Client: A methionine sits partway along a long helix of my target, with leucines, isoleucines and charged residues around it. The protein is restriction endonuclease subunit S from Acetobacteraceae, or possibly one domain of it, and I have an 86-residue minibinder against that helix.

The target sequence: MPILADLSEIRVGASPRGRLEAVAAGGERVVHAKDLGPDGDIDTDRLTRVMDRFGETAPRLRPGDVLLQSRGVSYPVGLATEGASGAVPVSPLCLIRPDSTQLDGAFLVLFLAHPRTQQRLRAQAAGTHVPELTREAIANIEIPLPALRRQREIAALGHMIRREQELLQRLTAAQDSLLFGLIEQSAKAPGGAPTPPGDRRSAGAPTPAGRPATPLAKGHHDGDHNR

The starting binder: SSSGGSSDEEKLKRLREEILRELEEIHEEMKEILKDWADDDGEYAKFLKEYIRKQDKVFNNDDLSVEEKLEKFSELNEEVREFARR

Predicted structure:
Amino acid sequence: MPILADLSEIRVGASPRGRLEAVAAGGERVVHAKDLGPDGDIDTDRLTRVMDRFGETAPRLRPGDVLLQSRGVSYPVGLATEGASGAVPVSPLCLIRPDSTQLDGAFLVLFLAHPRTQQRLRAQAAGTHVPELTREAIANIEIPLPALRRQREIAALGHMIRREQELLQRLTAAQDSLLFGLIEQSAKAPGGAPTPPGDRRSAGAPTPAGRPATPLAKGHHDGDHNR
Amino acid sequence: SSSGGSSDEEKLKRLREEILRELEEIHEEMKEILKDWADDDGEYAKFLKEYIRKQDKVFNNDDLSVEEKLEKFSELNEEVREFARR
Repeated sequence: MPILADLSEIRVGASPRGRLEAVAAGGERVVHAKDLGPDGDIDTDRLTRVMDRFGETAPRLRPGDVLLQSRGVSYPVGLATEGASGAVPVSPLCLIRPDSTQLDGAFLVLFLAHPRTQQRLRAQAAGTHVPELTREAIANIEIPLPALRRQREIAALGHMIRREQELLQRLTAAQDSLLFGLIEQSAKAPGGAPTPPGDRRSAGAPTPAGRPATPLAKGHHDGDHNR
Repeated sequence: SSSGGSSDEEKLKRLREEILRELEEIHEEMKEILKDWADDDGEYAKFLKEYIRKQDKVFNNDDLSVEEKLEKFSELNEEVREFARR
């Protein structure tokens, strides 16, 4: 079984000498560990921009690169897309650049993110307070390596499965919103809401909808309801 | 009032139509994978080809609503996650 170092270039993320100075526009984009999403993506819309200049030898992302957080109780991963191109990952991120003729980056993300791989990485981590994967431990990760065509198809299926989940979530949210709208409409009365005893908001107070009221407040007005 | 409910229902109808178009794209891609694996009889290929066939059968079932299709896809996808954990 091949090891990651035989299939990839592996680099440590940049280590700035001082605090990075964030800017609103221009500068260079950096990738921090917080920018790695739970689905193996990098949140390129929210990358910090800094005026700091990194030299020509700085680790700069290319499409297909994989970032691995090497410190902590878990080791999140992210795949660089075109949108991440040129951004500079910073420590404790590790940049893994697969040889694209042997190892697909999206396939690698699926493998590294897998719970069994994560468990193996945790068993190899050093330190008792903040565990850390050494570069040697990362380099020696054994990679199950099917043919490249198979790798790409498996990665594509993983993406398709995620899209289906997202579509279900969107539909469920839209159905829930419709139901809530019906609940609110059922509480309205023509020409004005009747005032329950003790309620002083009868004059068109559209309060808890943008607010967290009980949907059935018509008969009960525990109000805004301190529940 | 009812016009508010009508607008929400129309938004939901458009979302269902959009979802069906995205599912069509997904299922065309799955069918290409099935063709590419036609001659592979390994354990992983057999499992995934059957998974794709099940996905296609659900997608093409005109008796199922979009909601029911997505729920059945979720069940099939859990089977893939279980297989992948082996």

Consultant: All structures and binding effects here are computed predictions, not laboratory measurements. That methionine is Met160. Every residue we discuss above 100 is the target's, and the rest belong to the three-helix binder. Each design is built on the template, meaning the best design so far, and compared with it.

Client: What does glutamate 29 to tyrosine do? Glu29, in the first helix, rests against Met160.

Consultant: It is predicted to be beneficial, and Tyr29 enters the template. The ring reaches Ala156 as well as Met160, and probably covers this nonpolar patch better than a carboxylate can. The gain comes despite lost salt bridges from Glu22 to Arg170 and Glu25 to Arg163.

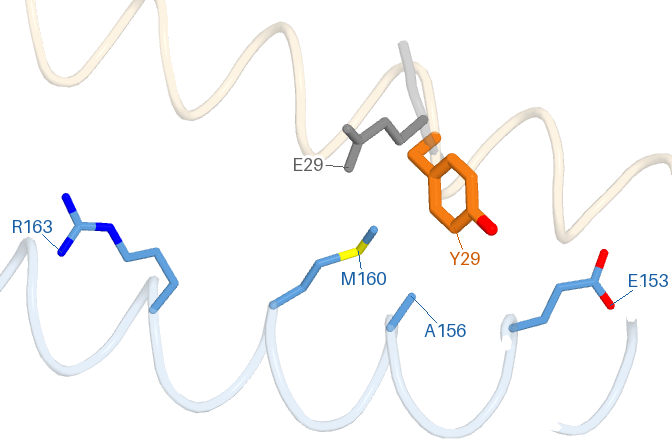
Glutamate 29 to tyrosine near Ala156 and Met160, with the old side chain gray, the new one orange and target residues blue. In every panel, a dashed line is a polar contact in that particular model; a bond that most other predictions lack is treated as absent in the text.

Client: And arginine 85 to glutamine? Arg85 ends the third helix, with a backbone hydrogen bond to Arg116.

Consultant: The predicted effect is neutral, so the template stands. The binder shifts and Gln85 only grazes Arg116, which suggests that bond is dispensable.

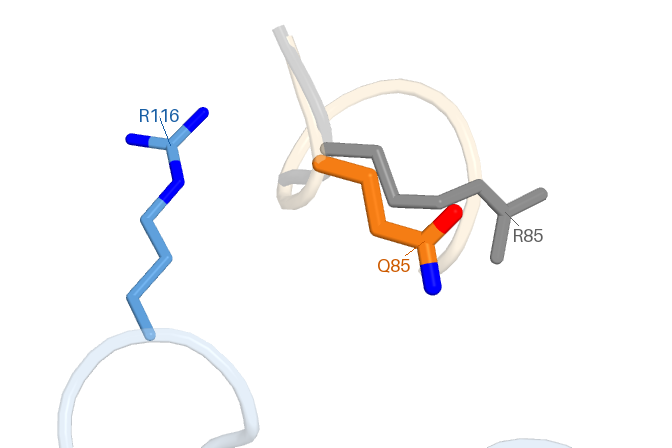
Arginine 85 to glutamine beside Arg116.

Client: What about leucine 70 to glutamate with valine 80 to alanine? In the third helix, Leu70 contacts Leu167 and Leu168, while Val80 brushes Ile161.

Consultant: Computed binding stays about level, and neither is kept. The binder resettles with Glu70 against Leu171 and Ala80 against Ile161. New contacts from Leu23 and Ile26 to Glu164 may offset the lost leucine packing.

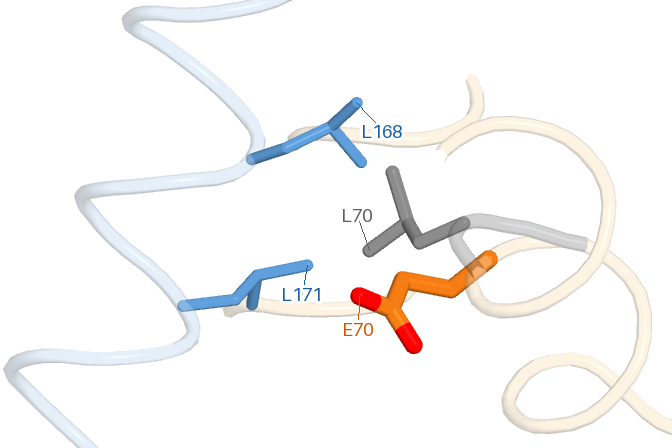
Leucine 70 to glutamate with Leu168 and Leu171.

Client: Suppose we pair leucine 15 to valine with arginine 86 to aspartate. Leu15 lies against Arg170 and Leu171, and the terminal Arg86 makes a backbone hydrogen bond to Arg116.

Consultant: This design matches the template in silico without replacing it. In a shifted pose, Val15 meets Ala174 and Asp86 hardly reaches Arg116. Ile19 and Glu22 pick up Arg170, perhaps compensating for the shorter side chain at 15.

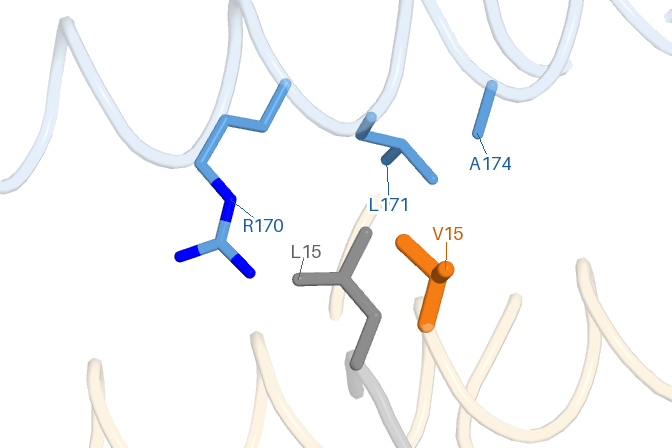
Leucine 15 to valine near Arg170, Leu171 and Ala174.

Client: How about isoleucine 26 to glutamate with alanine 84 to tyrosine? Ile26 sits on Met160 and Arg163, and Ala84 skims His114 and Arg116.

Consultant: The pair is predicted to be neutral and is left out. As the binder moves, Glu26 keeps Arg163 but loses Met160, while Tyr84 meets Ile161 and makes a backbone hydrogen bond to His114. A loss and a gain may be cancelling.

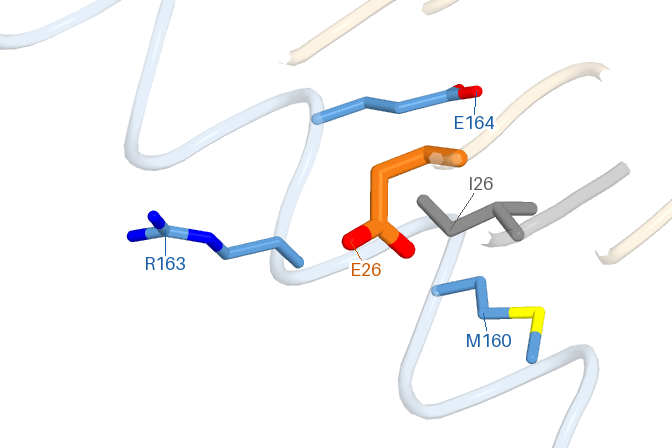
Isoleucine 26 to glutamate among Met160, Arg163 and Glu164.

Client: And leucine 48 to methionine with arginine 81 to glutamine? Leu48, in the second helix, is only lightly in contact with Leu157, as Arg81 in the third is with Ile161.

Consultant: Computed binding goes up, and both join Tyr29 in the template. Met48 lies against Ile161 and Gln81 against Gln165. Glu22 regains its salt bridge to Arg170, though Tyr29 leaves Ala156. A flexible methionine plausibly suits the branched, nonpolar Ile161, but the credit belongs to the pair.

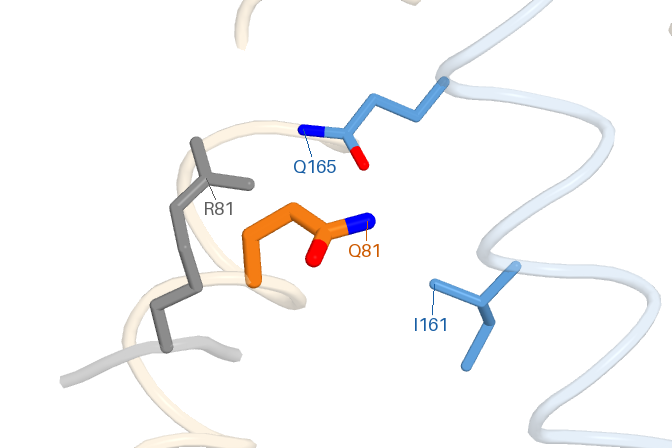
Arginine 81 to glutamine beside Ile161 and Gln165.

Client: What happens with glutamate 22 to isoleucine plus isoleucine 26 to tryptophan? Glu22 now forms salt bridges to Arg163 and Arg170 and touches Leu167. Ile26 contacts Met160, Arg163 and Glu164.

Consultant: The predicted effect is strongly negative, so both are dropped. No reliable bound arrangement emerges from which to read contacts. Isoleucine cannot make salt bridges, and tryptophan may be too large for the middle of the interface, but either could be responsible.

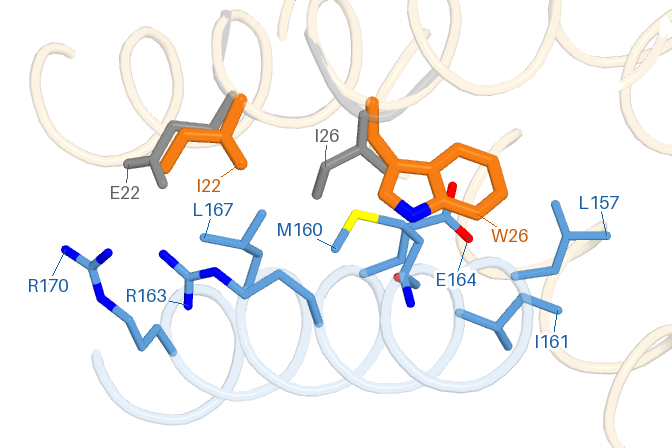
Glutamate 22 to isoleucine and isoleucine 26 to tryptophan, laid onto the earlier pose near Met160, Arg163, Leu167 and Arg170.

Client: Then take glutamate 22 to glutamine alone, at that same spot between the arginines.

Consultant: Computed binding is essentially unchanged, and Glu22 stays. Gln22 holds Leu167 without the salt bridges, and Glu18 also loses its bridge to Arg170. The charge thus seems optional, which points to Trp26 or the branched, nonpolar Ile22 as the previous design's problem.

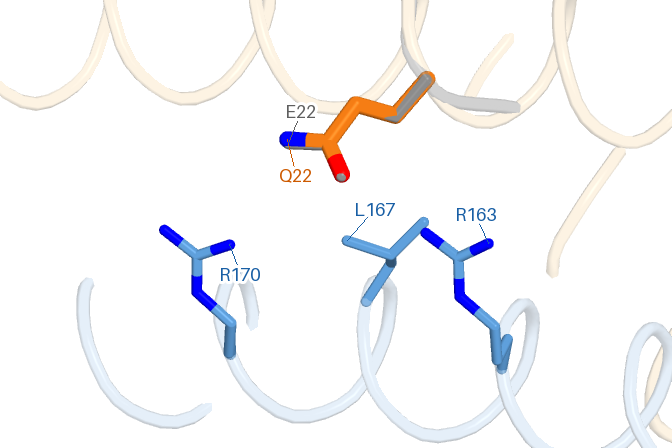
Glutamate 22 to glutamine with Arg163, Leu167 and Arg170.

Client: What of arginine 85 to tyrosine? In this template Arg85 just grazes His114 and Pro115.

Consultant: It underperforms by a wide margin in silico and is discarded. Tyr85 leans on Arg116 and the binder shifts, parting Met48 from Ile161, Leu23 from Glu164 and Glu22 from Arg170. The ring may gain an edge contact at the expense of the central fit.

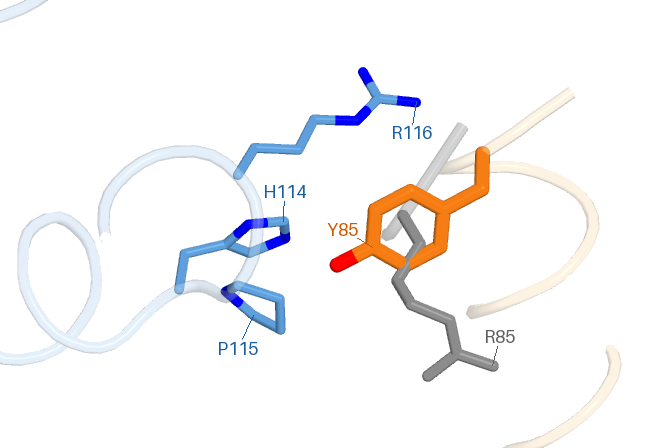
Arginine 85 to tyrosine near His114, Pro115 and Arg116.

Client: And arginine 16 to lysine with leucine 34 to tryptophan, both in the first helix? Arg16 brushes Leu171 and Gln175, and Leu34 rests on Leu157.

Consultant: Computed binding goes down sharply, so the template holds. Lys16 touches Leu171, but Trp34 finds no lasting target contact, and Asn77 and Gln81 lose Gln165. I suspect the bulky tryptophan disturbs the helix packing, though neither substitution appears alone.

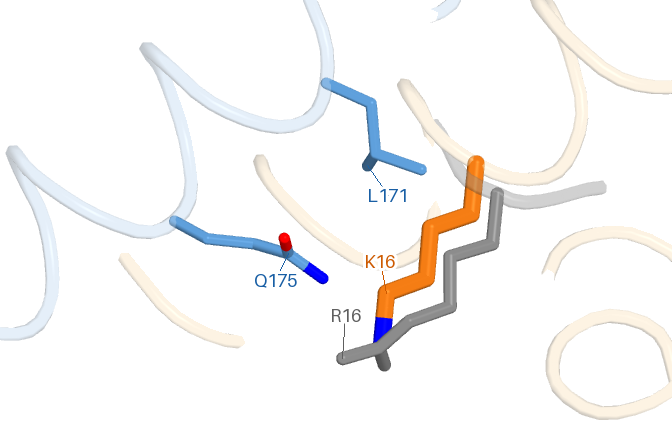
Arginine 16 to lysine beside Leu171 and Gln175.

Client: How does arginine 85 to phenylalanine fare, starting from that light contact with His114 and Pro115?

Consultant: It is predicted to be strongly deleterious and is not adopted. Phe85 lies against His114, Pro115 and Arg116, yet Met48 again leaves Ile161, and Leu23 and Ile26 leave Glu164. Since glutamine is tolerated on an earlier template, the likely trouble is the ring, rather than losing arginine.

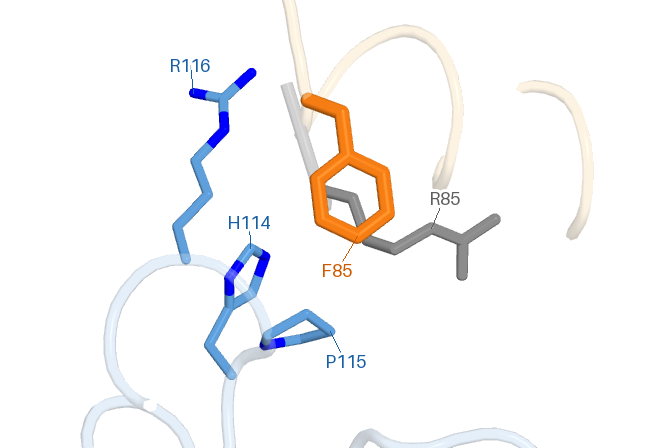
Arginine 85 to phenylalanine with His114, Pro115 and Arg116.

Client: What about phenylalanine 73 to leucine? Phe73, in the third helix, only skims Glu164 and Leu168.

Consultant: The predicted effect is negligible, and Phe73 remains. Leu73 just reaches Leu168, while Leu23 gains contact there and Asn77 hydrogen-bonds to Glu164. The ring apparently adds little that its neighbors cannot supply.

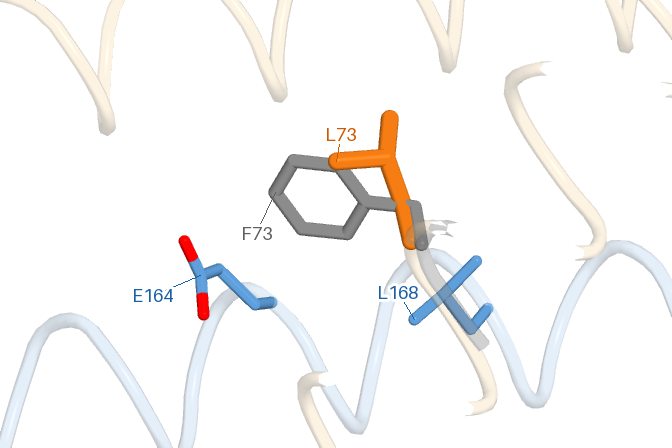
Phenylalanine 73 to leucine near Glu164 and Leu168.

Client: Consider methionine 48 to leucine with glutamate 67 to lysine. Met48 sits on Ile161, and Glu67, in the third helix, has no consistent target partner.

Consultant: That design underperforms in silico, so neither carries forward. Lys67 contacts Leu171 and hydrogen-bonds to Gln175, but Leu48 trades Ile161 for Leu157, and the Glu22 bridge to Arg170 is lost. This fits a useful role for Met48, although the lysine could also be at fault.

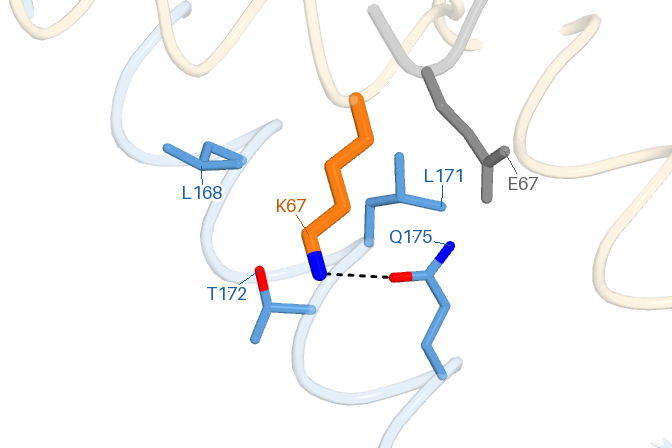
Glutamate 67 to lysine near Leu168, Leu171 and Gln175.

Client: And aspartate 40 to serine? Asp40, in the loop after the first helix, forms a salt bridge with Arg150.

Consultant: Computed binding holds steady, as does the template. Ser40 makes no regular target contact, but Asp41 takes over the salt bridge, which probably masks the loss.

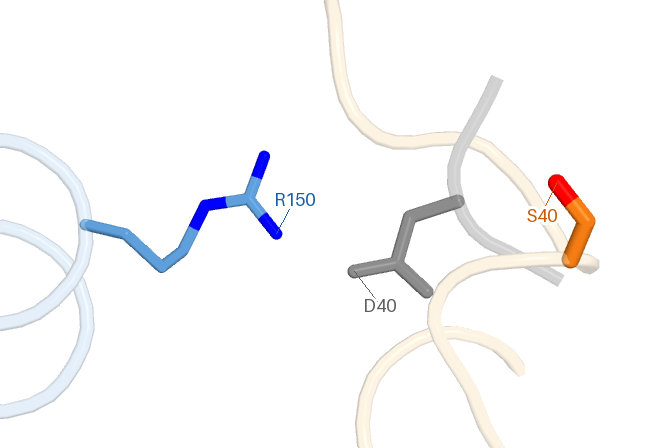
Aspartate 40 to serine beside Arg150.

Client: What if phenylalanine 73 to leucine comes with arginine 85 to alanine? Phe73 lightly touches Glu164 and Leu168, and Arg85 does the same with His114 and Pro115.

Consultant: Together they are predicted to be neutral, and neither is retained. Both new residues stay marginal, Leu73 by Leu168 and Ala85 by His114 and Pro115. As Leu73 alone is neutral too, position 85 seems not to need a long or charged side chain.

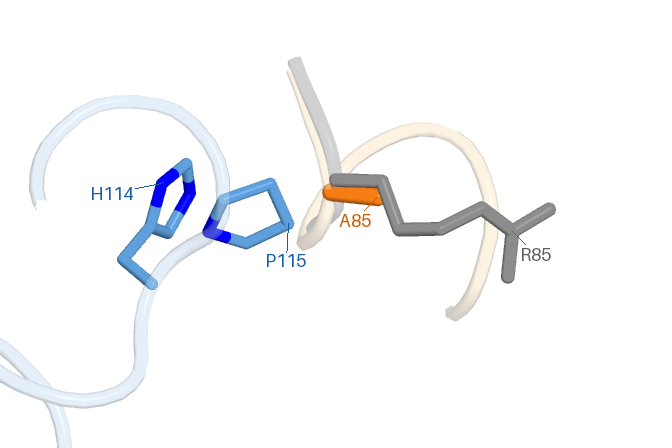
Arginine 85 to alanine near His114 and Pro115.

Client: How about tryptophan 37 to phenylalanine? Late in the first helix, Trp37 covers Arg150, Glu153, Ile154 and Leu157 and hydrogen-bonds to Glu153.

Consultant: It performs on a par with the template in silico, so Trp37 stays. Phe37 gives up Ile154 and the hydrogen bond but keeps the rest, while Tyr44 meets Leu157 and Asp36 gains a backbone hydrogen bond to Arg150. With that help, a smaller ring appears sufficient.

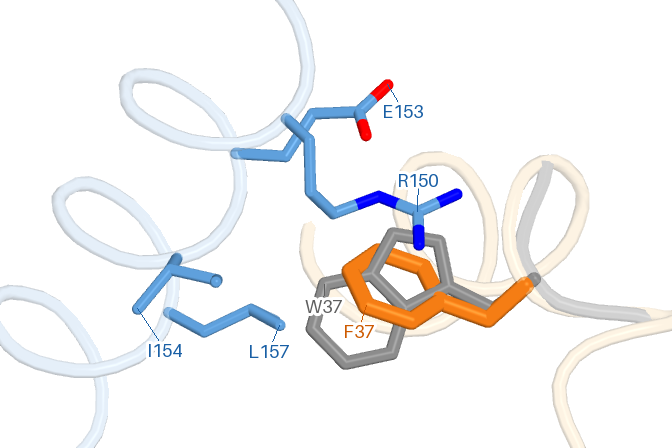
Tryptophan 37 to phenylalanine among Arg150, Glu153, Ile154 and Leu157.

Client: And tyrosine 29 to lysine with tryptophan 37 to methionine? Tyr29 rests on Met160, and Trp37 spans that patch from Arg150 to Leu157.

Consultant: The predicted effect is negative, and the template keeps its residues. Lys29 still touches Met160, while Met37 holds Arg150 and Glu153 but loses Ile154, Leu157 and the hydrogen bond. Flexible chains probably cover these surfaces less well than rings, though the two effects cannot be separated.

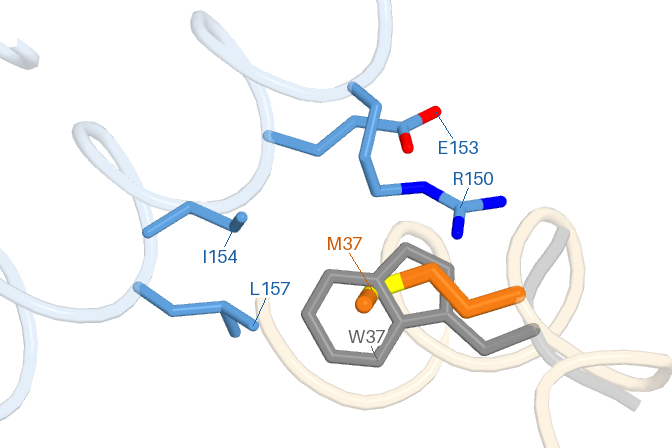
Tryptophan 37 to methionine with Arg150, Glu153, Ile154 and Leu157.

Client: What about tryptophan 37 to phenylalanine with glutamine 81 to arginine? Trp37 has those same partners, and Gln81 lies against Gln165.

Consultant: Computed binding scarcely moves, and neither is taken up. Phe37 makes the same contacts as it does alone, while Arg81 touches Ile161 and hydrogen-bonds to Gln165. Restoring arginine at no apparent cost hints that Met48 supplies more of the earlier gain than Gln81.

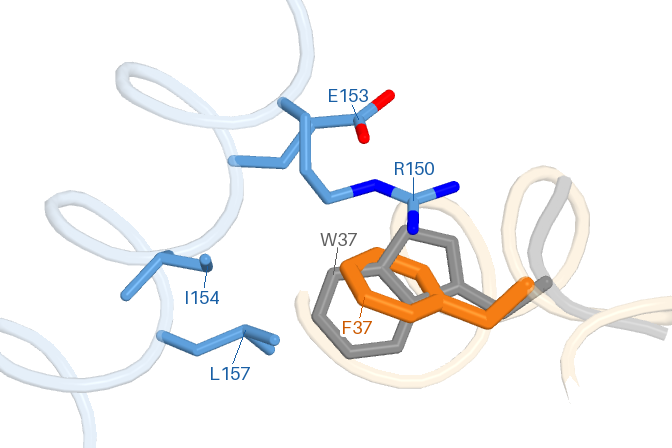
Tryptophan 37 to phenylalanine near Arg150, Glu153, Ile154 and Leu157.

Client: Which design is best overall?

Consultant: The template carrying glutamate 29 to tyrosine, leucine 48 to methionine and arginine 81 to glutamine. It far outperforms the starting binder in silico, and its interface is predicted with confidence.

Its sequence: SSSGGSSDEEKLKRLREEILRELEEIHEYMKEILKDWADDDGEYAKFMKEYIRKQDKVFNNDDLSVEEKLEKFSELNEEVQEFARR

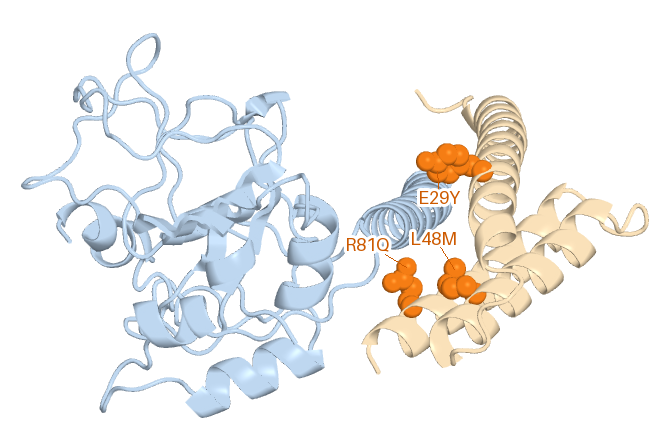
The final complex, with the target pale blue, the binder pale orange and side chains that differ from the start as orange spheres.

Client: So what does this target want from a binder?

Consultant: The predictions favor nonpolar cover along the stripe of Leu157, Met160, Ile161, Leu167 and Leu171. The binder's first helix provides much of it through Leu15, Ile19, Leu23, Ile26, Met30, Ile33 and Leu34, several of which are never varied. The clearest gain is tyrosine at 29 over Met160. Methionine at 48 against Ile161 also looks favorable, and position 37 appears to suit an aromatic ring, either tryptophan or phenylalanine.

Polar partners seem more interchangeable. Acidic residues at 18, 22 and 40 face Arg170, Arg163 and Arg150, yet the charge at 22 or 40 can go with little predicted cost. Glutamine or arginine can serve at 81, beside Gln165.

The predictions argue most directly against aromatic rings at 85, where added edge contacts accompany lost central ones. They also warn against tryptophan at 26 or 34 and against removing the rings at 29 and 37 together, though that evidence comes only from paired substitutions.